# Editing a nanobody against DNA polymerase III subunit chi

The target is the chi subunit of DNA polymerase III from Cellvibrionales.

Target sequence: MTKIDFLSSNESDHEARLRLACRVAQKALRSGADVFIACADDTQQAQLSPLLWSFEPESFLPHRALHEDTPAPITLGTAADCGEHHDLLINLCAEVPQYFSRFERLFELVVQVPEVLASTRANWSYYKSRGYPLDFKTI

Starting nanobody, numbered sequentially along the chain: QVQLQESGGGLVQAGGSLRLSCAASGSIISEDLITWYRQAPGKQREWVATMSPNGRLWYASSVEGRFTLSRDNAKNTVYLQMNSLKPEDTAVYYCNLWDETGHYWGQGTQVTVSS

Backbone model:
């Protein structure tokens, strides 16, 4: 059963959420997980890709888009398709991706932006009503 | 303190092979993420290959099928076997070890592939 983790930051902008995604991906990759990031749209994916490469001076996180030929440790995609990934999902979409239960672990990332607070709160209720194990941590 | 020493670079003709080594001290390579990067003059650093602690392997598309990662835990060393080398593989190759305390880099080893 998918283990759901909510990580909440006191920061109040969308870029802080993307940096948090990079840190979660970094930590998960070190533990040996295959990481899939569900981006909300193509614009967010385009912002996240260079950030994974440069969010820390010495941290160059190898990644690719889902439809590229060769797998990488981190894959960027959307809510529509996760390919064959099933280890760890980082959800940046407003809604819960329909494929979420394929994954062993899912991270929801919360920042103090009204639309993110609203969507992640709705997603919490969705998981809770379905009996998924939930954990919440403020960082 | 963690230290990395790359070796095995050199000059080779196109179609040839080299084996790069990354020997670690102060850390246990089987517990850490090991990544090879390369950088040609005037170009951005490029990802080459990654080995996870649980032995998963990923390769950049430019090297997939030609390069192979392996490790020898007894020697605390990771190897990059490079076959069917091309002039575009010419670069300084860097080993990166990534543990809980941060990233550690070797000084790099030069690979030059002549046509």
């Amino acid at each position: 059963m998918t283990k759901i983790d909510f990580l909440s930051s006191n920061e109040s902008d969308h870029e802080a959420r993307l940096r948090l995604a990079c840190r979660v991906a970094q930590k998960a990759l070190r533990s040996g997980a295959d990481v899939f990031i569900a981006c909300a749209d193509d614009t967010q994916q385009a912002q996240l890709s260079p950030l994974l490469w440069s969010f820390e001076p010495e941290s160059f996180l190898p990644h690719r888009a889902l439809h590229e030929d060769t797998p990488a440790p981190i894959t960027l995609g959307t809510a529509a398709d996760c390919g064959e990934h099933h280890d760890l999902l980082i959800n940046l979409c407003a809604e819960v991706p329909q494929y979420f239960s394929r994954f062993e672990r899912l991270f929801e990332l919360v920042v103090q932006v009204p639309e993110v607070l609203a969507s992640t709160r709705a997603n919490w209720s969705y998981y809770k009503s379905r009996g998924y194990p939930l954990d919440f941590k403020t960082i | 303190q963690v230290q990395l020493q790359e070796s095995g670079g050199g000059l080779v003709q196109a179609g040839g092979s080299l084996r790069l080594s990354c020997a670690a001290s102060g850390s246990i390579i089987s517990e850490d993420l090991i990544t090879w990067y390369r950088q040609a003059p005037g170009k951005q650093r490029e990802w080459v290959a990654t080995m996870s602690p649980n032995g998963r392997l990923w390769y950049a598309s430019s090297v997939e099928g030609r390069f192979t990662l392996s490790r020898d835990n007894a020697k605390n060393t990771v190897y990059l076997q490079m076959n069917s080398l091309k002039p575009e593989d010419t670069a300084v190759y860097y080993c990166n070890l990534w543990d809980e305390t941060g990233h550690y880099w070797g000084q790099g080893t030069q690979v030059t592939v002549s046509s």

All structures and binding outcomes here are computed predictions, with no measurements behind them.

The first design puts histidine in place of the binder's Trp98, a CDR3 residue resting against target Gln26, Arg30 and Leu61. With this edit, predicted binding roughly matches the reference, meaning the best design so far, here the starting nanobody. His98 hydrogen-bonds to target Gln26 and, through its backbone, to Arg30, perhaps offsetting lost packing. Trp98 stays.

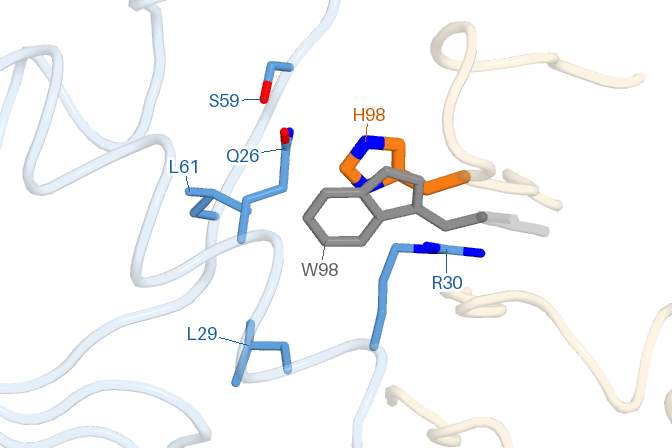
Histidine (orange) in place of Trp98 (gray), with target Gln26, Leu29, Arg30, Ser59 and Leu61 (blue). The close-ups each come from a single predicted structure, whose polar contacts are dashed; the text follows the consensus of the predictions, so the two can differ.

Next comes glutamate in place of Asn54 in CDR2, which hydrogen-bonds to the backbone of target Gly32. The computed verdict is steady binding. Glu54 only grazes target Ser31 and Gly32, suggesting the bond contributes little. The edit is dropped.

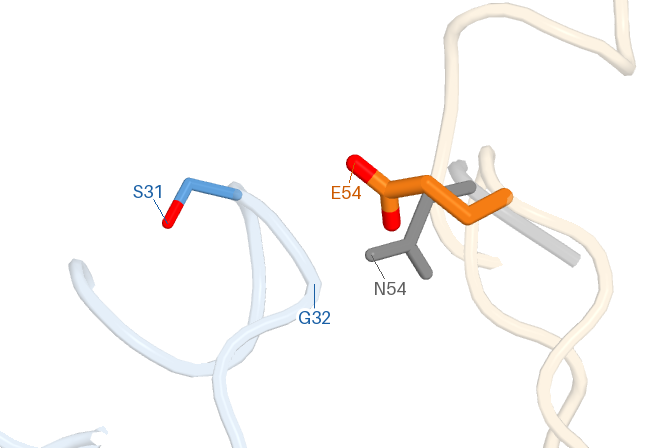
Glutamate in place of Asn54, with target Ser31 and Gly32.

Leucine in place of Asn54 offers target Gly32 a nonpolar neighbor instead. This leaves predicted binding about unchanged. Leu54 also makes only glancing contact, so the hydrogen bond again looks dispensable. The reference keeps Asn54.

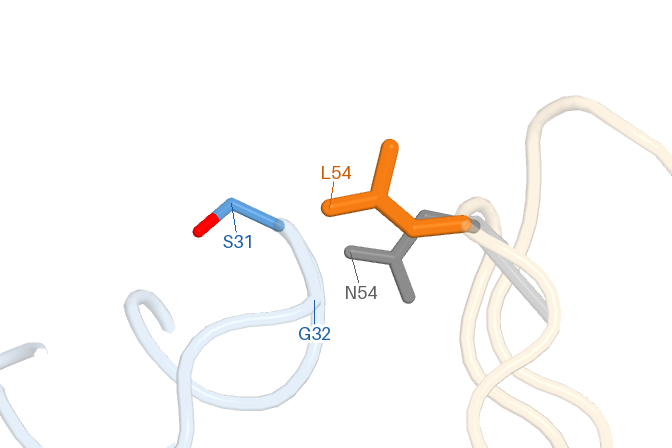
Leucine in place of Asn54, with target Ser31 and Gly32.

Glutamate in place of Asp99 lengthens a CDR3 side chain that brushes target Arg30. This variant's predicted binding outperforms the reference. Glu99 only skims target Gln26 and Arg30, but binder Glu31 and Ser61 gain hydrogen bonds to target Arg30 and Thr70, respectively, while some packing elsewhere is lost. The benefit may be indirect. This design becomes the reference.

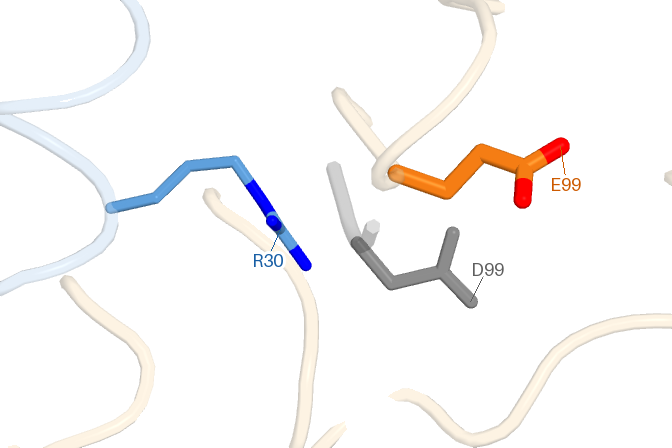
Glutamate in place of Asp99, with target Arg30.

Glutamine goes in place of Arg56, a CDR2 residue that forms a salt bridge with target Asp87 and hydrogen-bonds to the backbone of target Gly32. The expected effect on affinity is severely detrimental. No reliable bound structure emerges, but glutamine lacks arginine's charge and reach, a plausible cause. Arg56 stays.

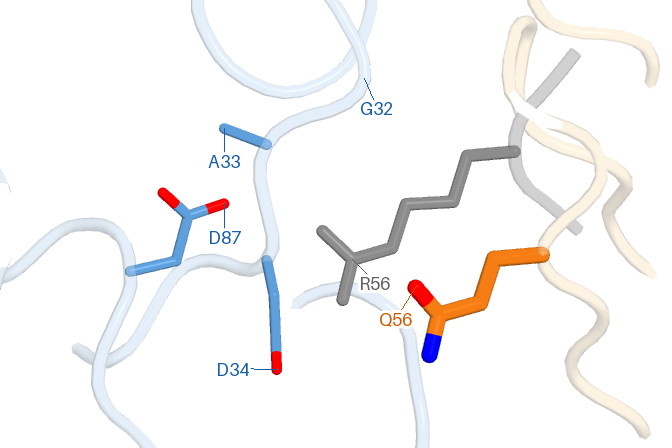
Glutamine in place of Arg56, with target Gly32, Ala33, Asp34 and Asp87.

Two CDR2 edits come together: alanine in place of Ser52, which grazes target Leu29 and Gly32, and isoleucine in place of Pro53, which leans on target Arg30. For this pair, predicted binding is higher. Ile53 keeps that packing and adds a backbone-to-backbone hydrogen bond with Arg30, while Ala52 makes only light contact. Unlike proline, isoleucine has a backbone NH to donate, which may help, though neither edit is tested alone. Both enter the reference.

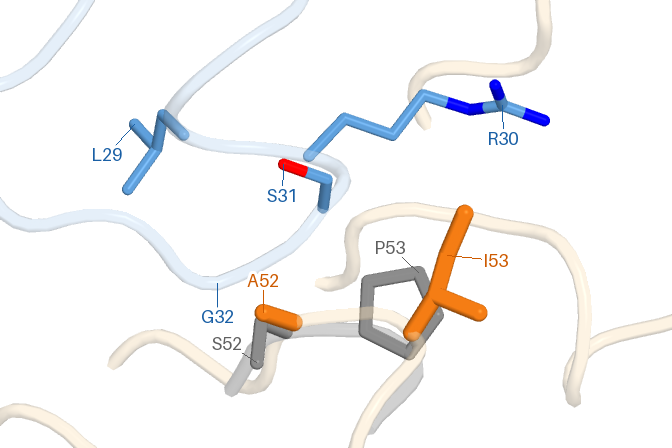
Alanine and isoleucine in place of Ser52 and Pro53, with target Leu29 through Gly32.

The next design has tyrosine in place of Trp58 in CDR2 and glycine in place of His103 in CDR3. The tryptophan covers target Leu29, Gly32, Ala33 and Pro73, and the histidine engages target Pro57, Glu58 and Ser59. With these edits, the binder is predicted to fall far below the reference, and its placement is uncertain. Shrinking either side chain could remove important contacts. Neither edit is kept.

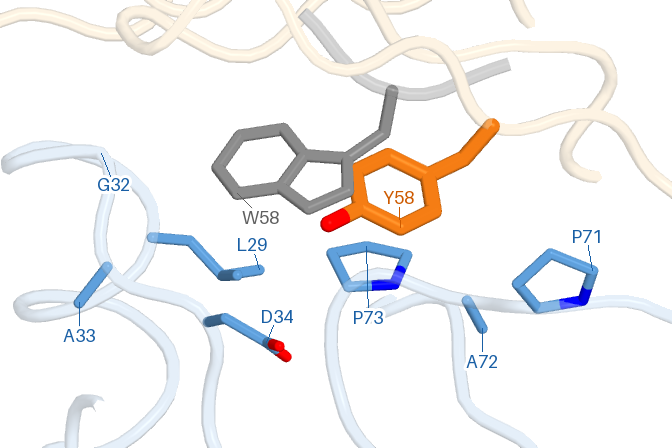
Tyrosine in place of Trp58, with target residues including Leu29, Gly32, Ala33 and Pro73.

Tyrosine in place of Glu31, whose CDR1 backbone hydrogen-bonds to target Arg30, is paired with tryptophan in place of Arg56, the partner of target Gly32 and Asp87. The computed verdict is much worse binding, with no dependable complex to inspect. Losing the salt bridge would fit the earlier glutamine result, though Tyr31 may contribute. The reference stands.

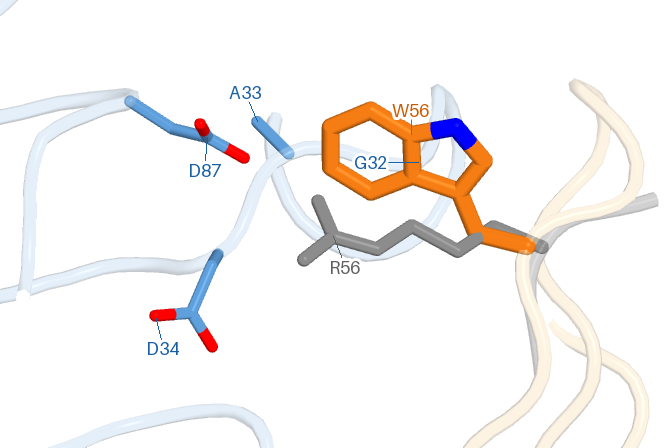
Tryptophan in place of Arg56, laid onto the earlier design's pose, with target Gly32, Ala33, Asp34 and Asp87.

Serine in place of Asp32 removes a CDR1 charge that lightly touches target Arg30. The edit strengthens predicted binding. Ser32 makes similarly faint contact, while binder His103 gains a hydrogen bond to target Glu56. The local contacts do not explain the gain. Ser32 joins the reference.

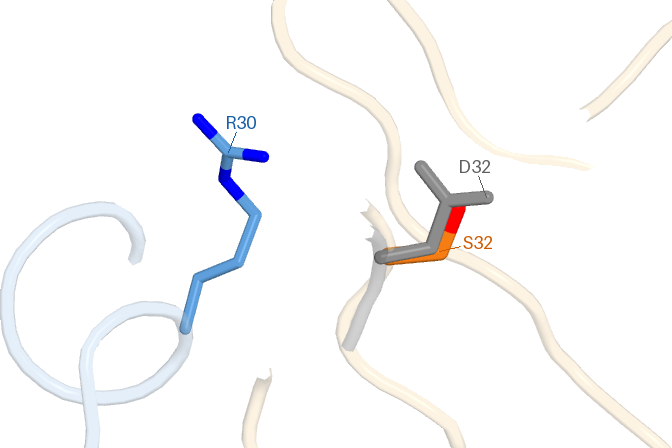
Serine in place of Asp32, with target Arg30.

Tryptophan in place of Tyr59 enlarges a CDR2 residue that just reaches target Pro71. This variant's modelled binding parallels the reference. The bigger ring still only brushes Pro71, so it probably buries little extra surface. Tyr59 stays.

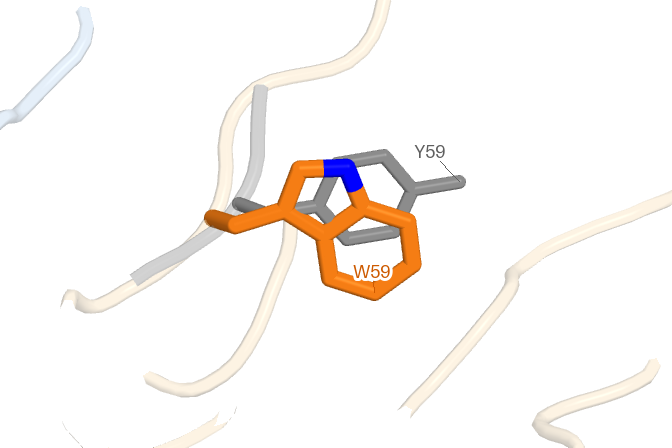
Tryptophan in place of the binder's Tyr59.

Leucine goes in place of Trp58, which now lies against target Leu29, Gly32 and Pro73. The predicted effect on affinity is strongly detrimental. Leu58 retains only Pro71, and binder Arg56 switches its salt bridge from target Asp87 to Asp34. The broad indole ring seems to span a patch that leucine cannot, and the reference keeps it.

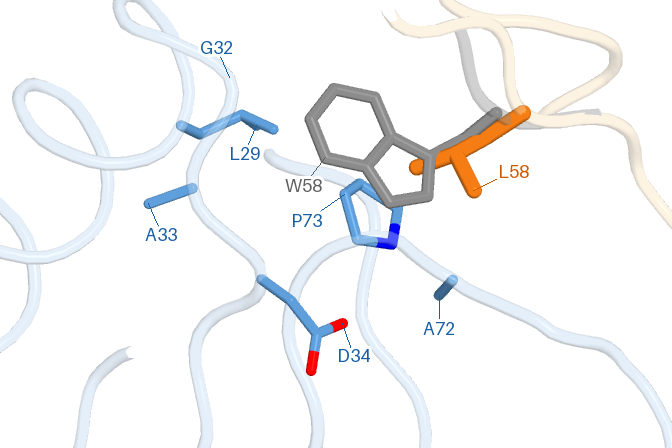
Leucine in place of Trp58, with target residues including Leu29, Gly32, Asp34 and Pro73.

Arginine in place of Leu33, a CDR1 residue nestled against target Leu29 and Arg30, comes with phenylalanine in place of Tyr59, beside target Pro71. For this pair, predicted binding is lower. Arg33 keeps both contacts and Phe59 remains peripheral, but binder Trp98 loses target Phe55, Glu56 and Ser59. A long, charged side chain may disturb nearby packing, although the edits cannot be separated. Both are dropped.

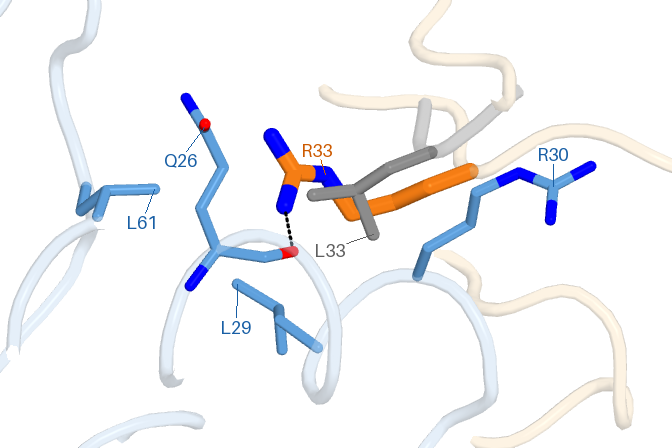
Arginine in place of Leu33, with target Gln26, Leu29, Arg30 and Leu61.

Threonine in place of Asn54, now only grazing target Ser31 and Gly32, accompanies tyrosine in place of Glu100, a CDR3 residue skirting target Lys27 and Arg30. With both edits, the binder is predicted to underperform the reference by a wide margin. The new residues make little contact, and binder His103 loses its bond to target Glu56. Removing a negative charge near two basic residues might hurt, but the contacts leave the size of the drop unexplained. Neither edit is kept.

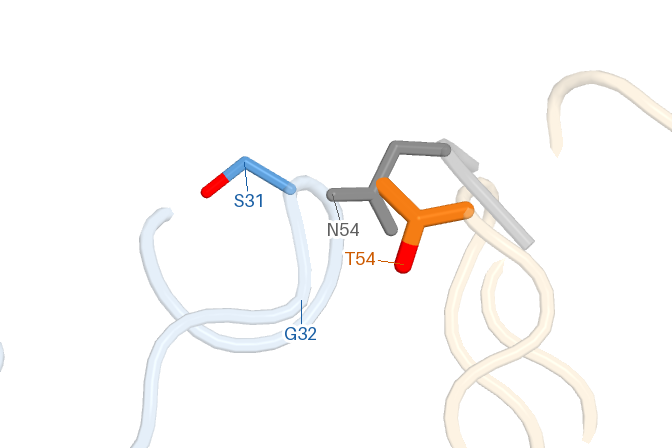
Threonine in place of Asn54, with target Ser31 and Gly32.

Methionine in place of Arg56 presents a long, flexible side chain to arginine's target partners, Gly32 and Asp87. The computed verdict is far worse binding. Met56 merely brushes Gly32, making neither the hydrogen bond nor the salt bridge. Length apparently cannot substitute for the charged tip, and Arg56 stays.

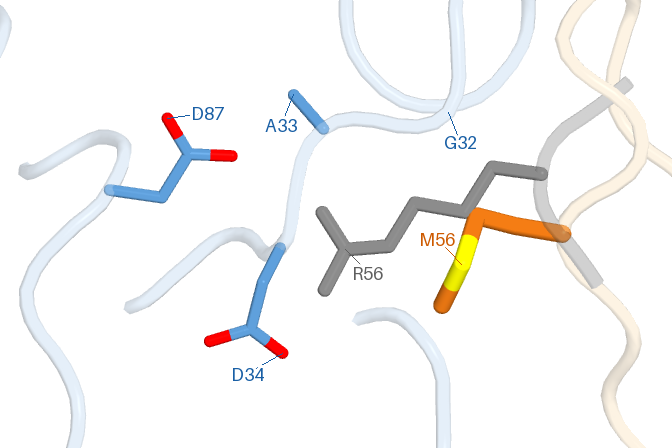
Methionine in place of Arg56, with target Gly32, Ala33, Asp34 and Asp87.

Valine in place of Ile34, a CDR1 residue with no consistent target contact, joins phenylalanine in place of Trp58, which covers target Leu29, Gly32 and Pro73. Together they greatly weaken predicted binding. Phe58 holds Leu29 and Pro73 but loses Gly32. A ring too small for the patch fits the other edits at this position, though Val34 may share responsibility. The reference is unchanged.

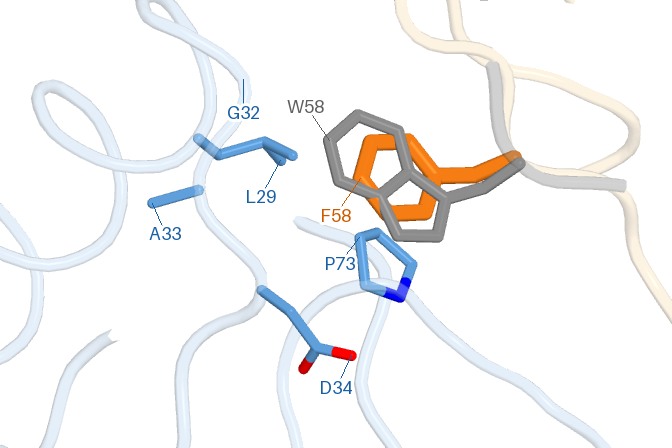
Phenylalanine in place of Trp58, with target residues including Leu29, Gly32 and Pro73.

Serine goes in place of the binder's Glu31, which hydrogen-bonds to target Arg30. This variant's predicted binding is about level with the reference. The bond survives, probably because it uses the binder's backbone. Binder His103 loses its hydrogen bonds at little apparent cost. Glu31 stays.

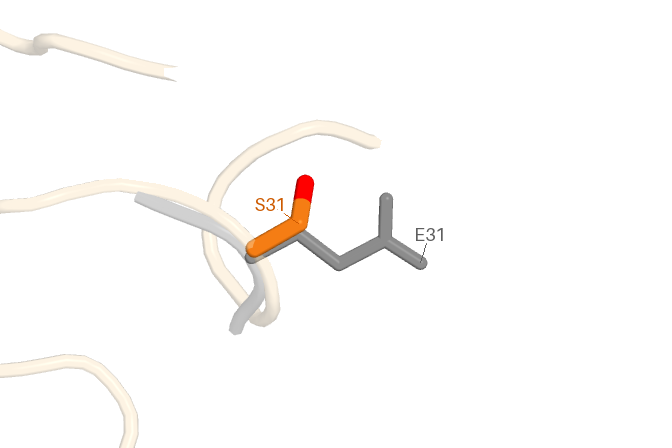
Serine in place of the binder's Glu31.

Isoleucine in place of Leu33, which contacts target Leu29 and Arg30, is combined with arginine in place of Tyr59, near target Pro71. The expected effect on affinity is severely detrimental, and no trustworthy bound arrangement emerges. Position 33 may need leucine's particular shape, or the added charge at 59 may interfere. Both edits are dropped.

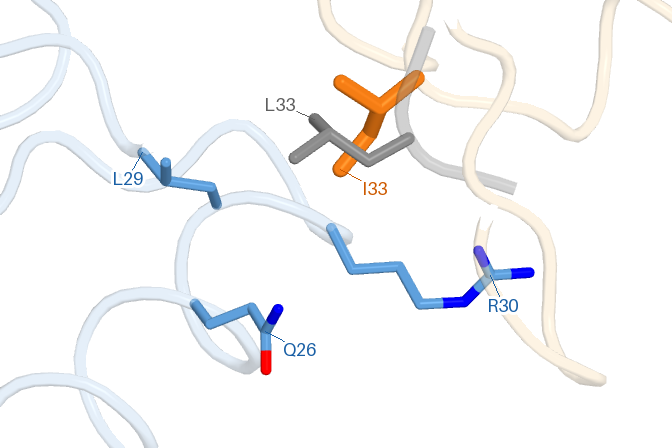
Isoleucine in place of Leu33, with target Gln26, Leu29 and Arg30.

The best design overall carries Ser32, Ala52, Ile53 and Glu99. Its predicted binding is far better than the starting nanobody's, and its interface is modelled with confidence.

Final sequence: QVQLQESGGGLVQAGGSLRLSCAASGSIISESLITWYRQAPGKQREWVATMAINGRLWYASSVEGRFTLSRDNAKNTVYLQMNSLKPEDTAVYYCNLWEETGHYWGQGTQVTVSS

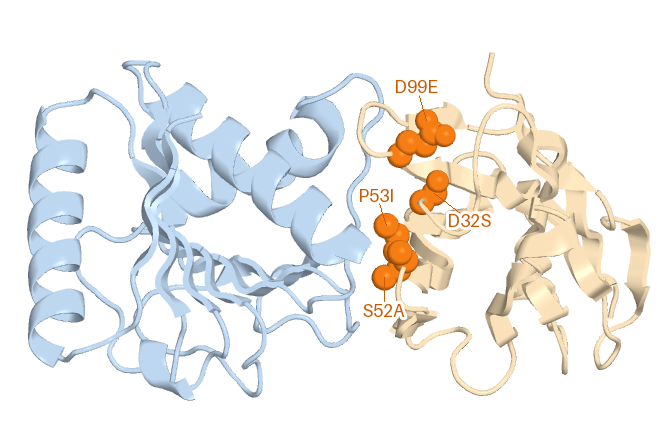
The final complex, with the target pale blue, the binder pale orange and the changed side chains as orange spheres.

Against this target, the predictions most clearly favor two CDR2 residues: arginine at 56, reaching target Asp87 and the Gly32 backbone, and tryptophan at 58, spanning target Leu29, Gly32 and Pro73. Leucine at binder position 33 also looks preferred, though only paired edits test it. Framework aromatics, never edited here, extend the interface: Tyr37 and Trp105 meet target Phe60, and Trp47 meets target Pro62, Ala72 and Pro73. In CDR3, Trp98 and His103 engage the target loop around Glu56, with histidine also tolerated at 98.

The predicted gains come from around this core: serine at binder position 32, glutamate at 99, and alanine at 52 together with isoleucine at 53. Binder positions 31, 54 and 59 tolerate the single edits tried, without benefit. The predictions argue against neutral side chains at 56, smaller ones at 58, and assuming that lightly touching residues, such as 54 and 100, can safely be changed together.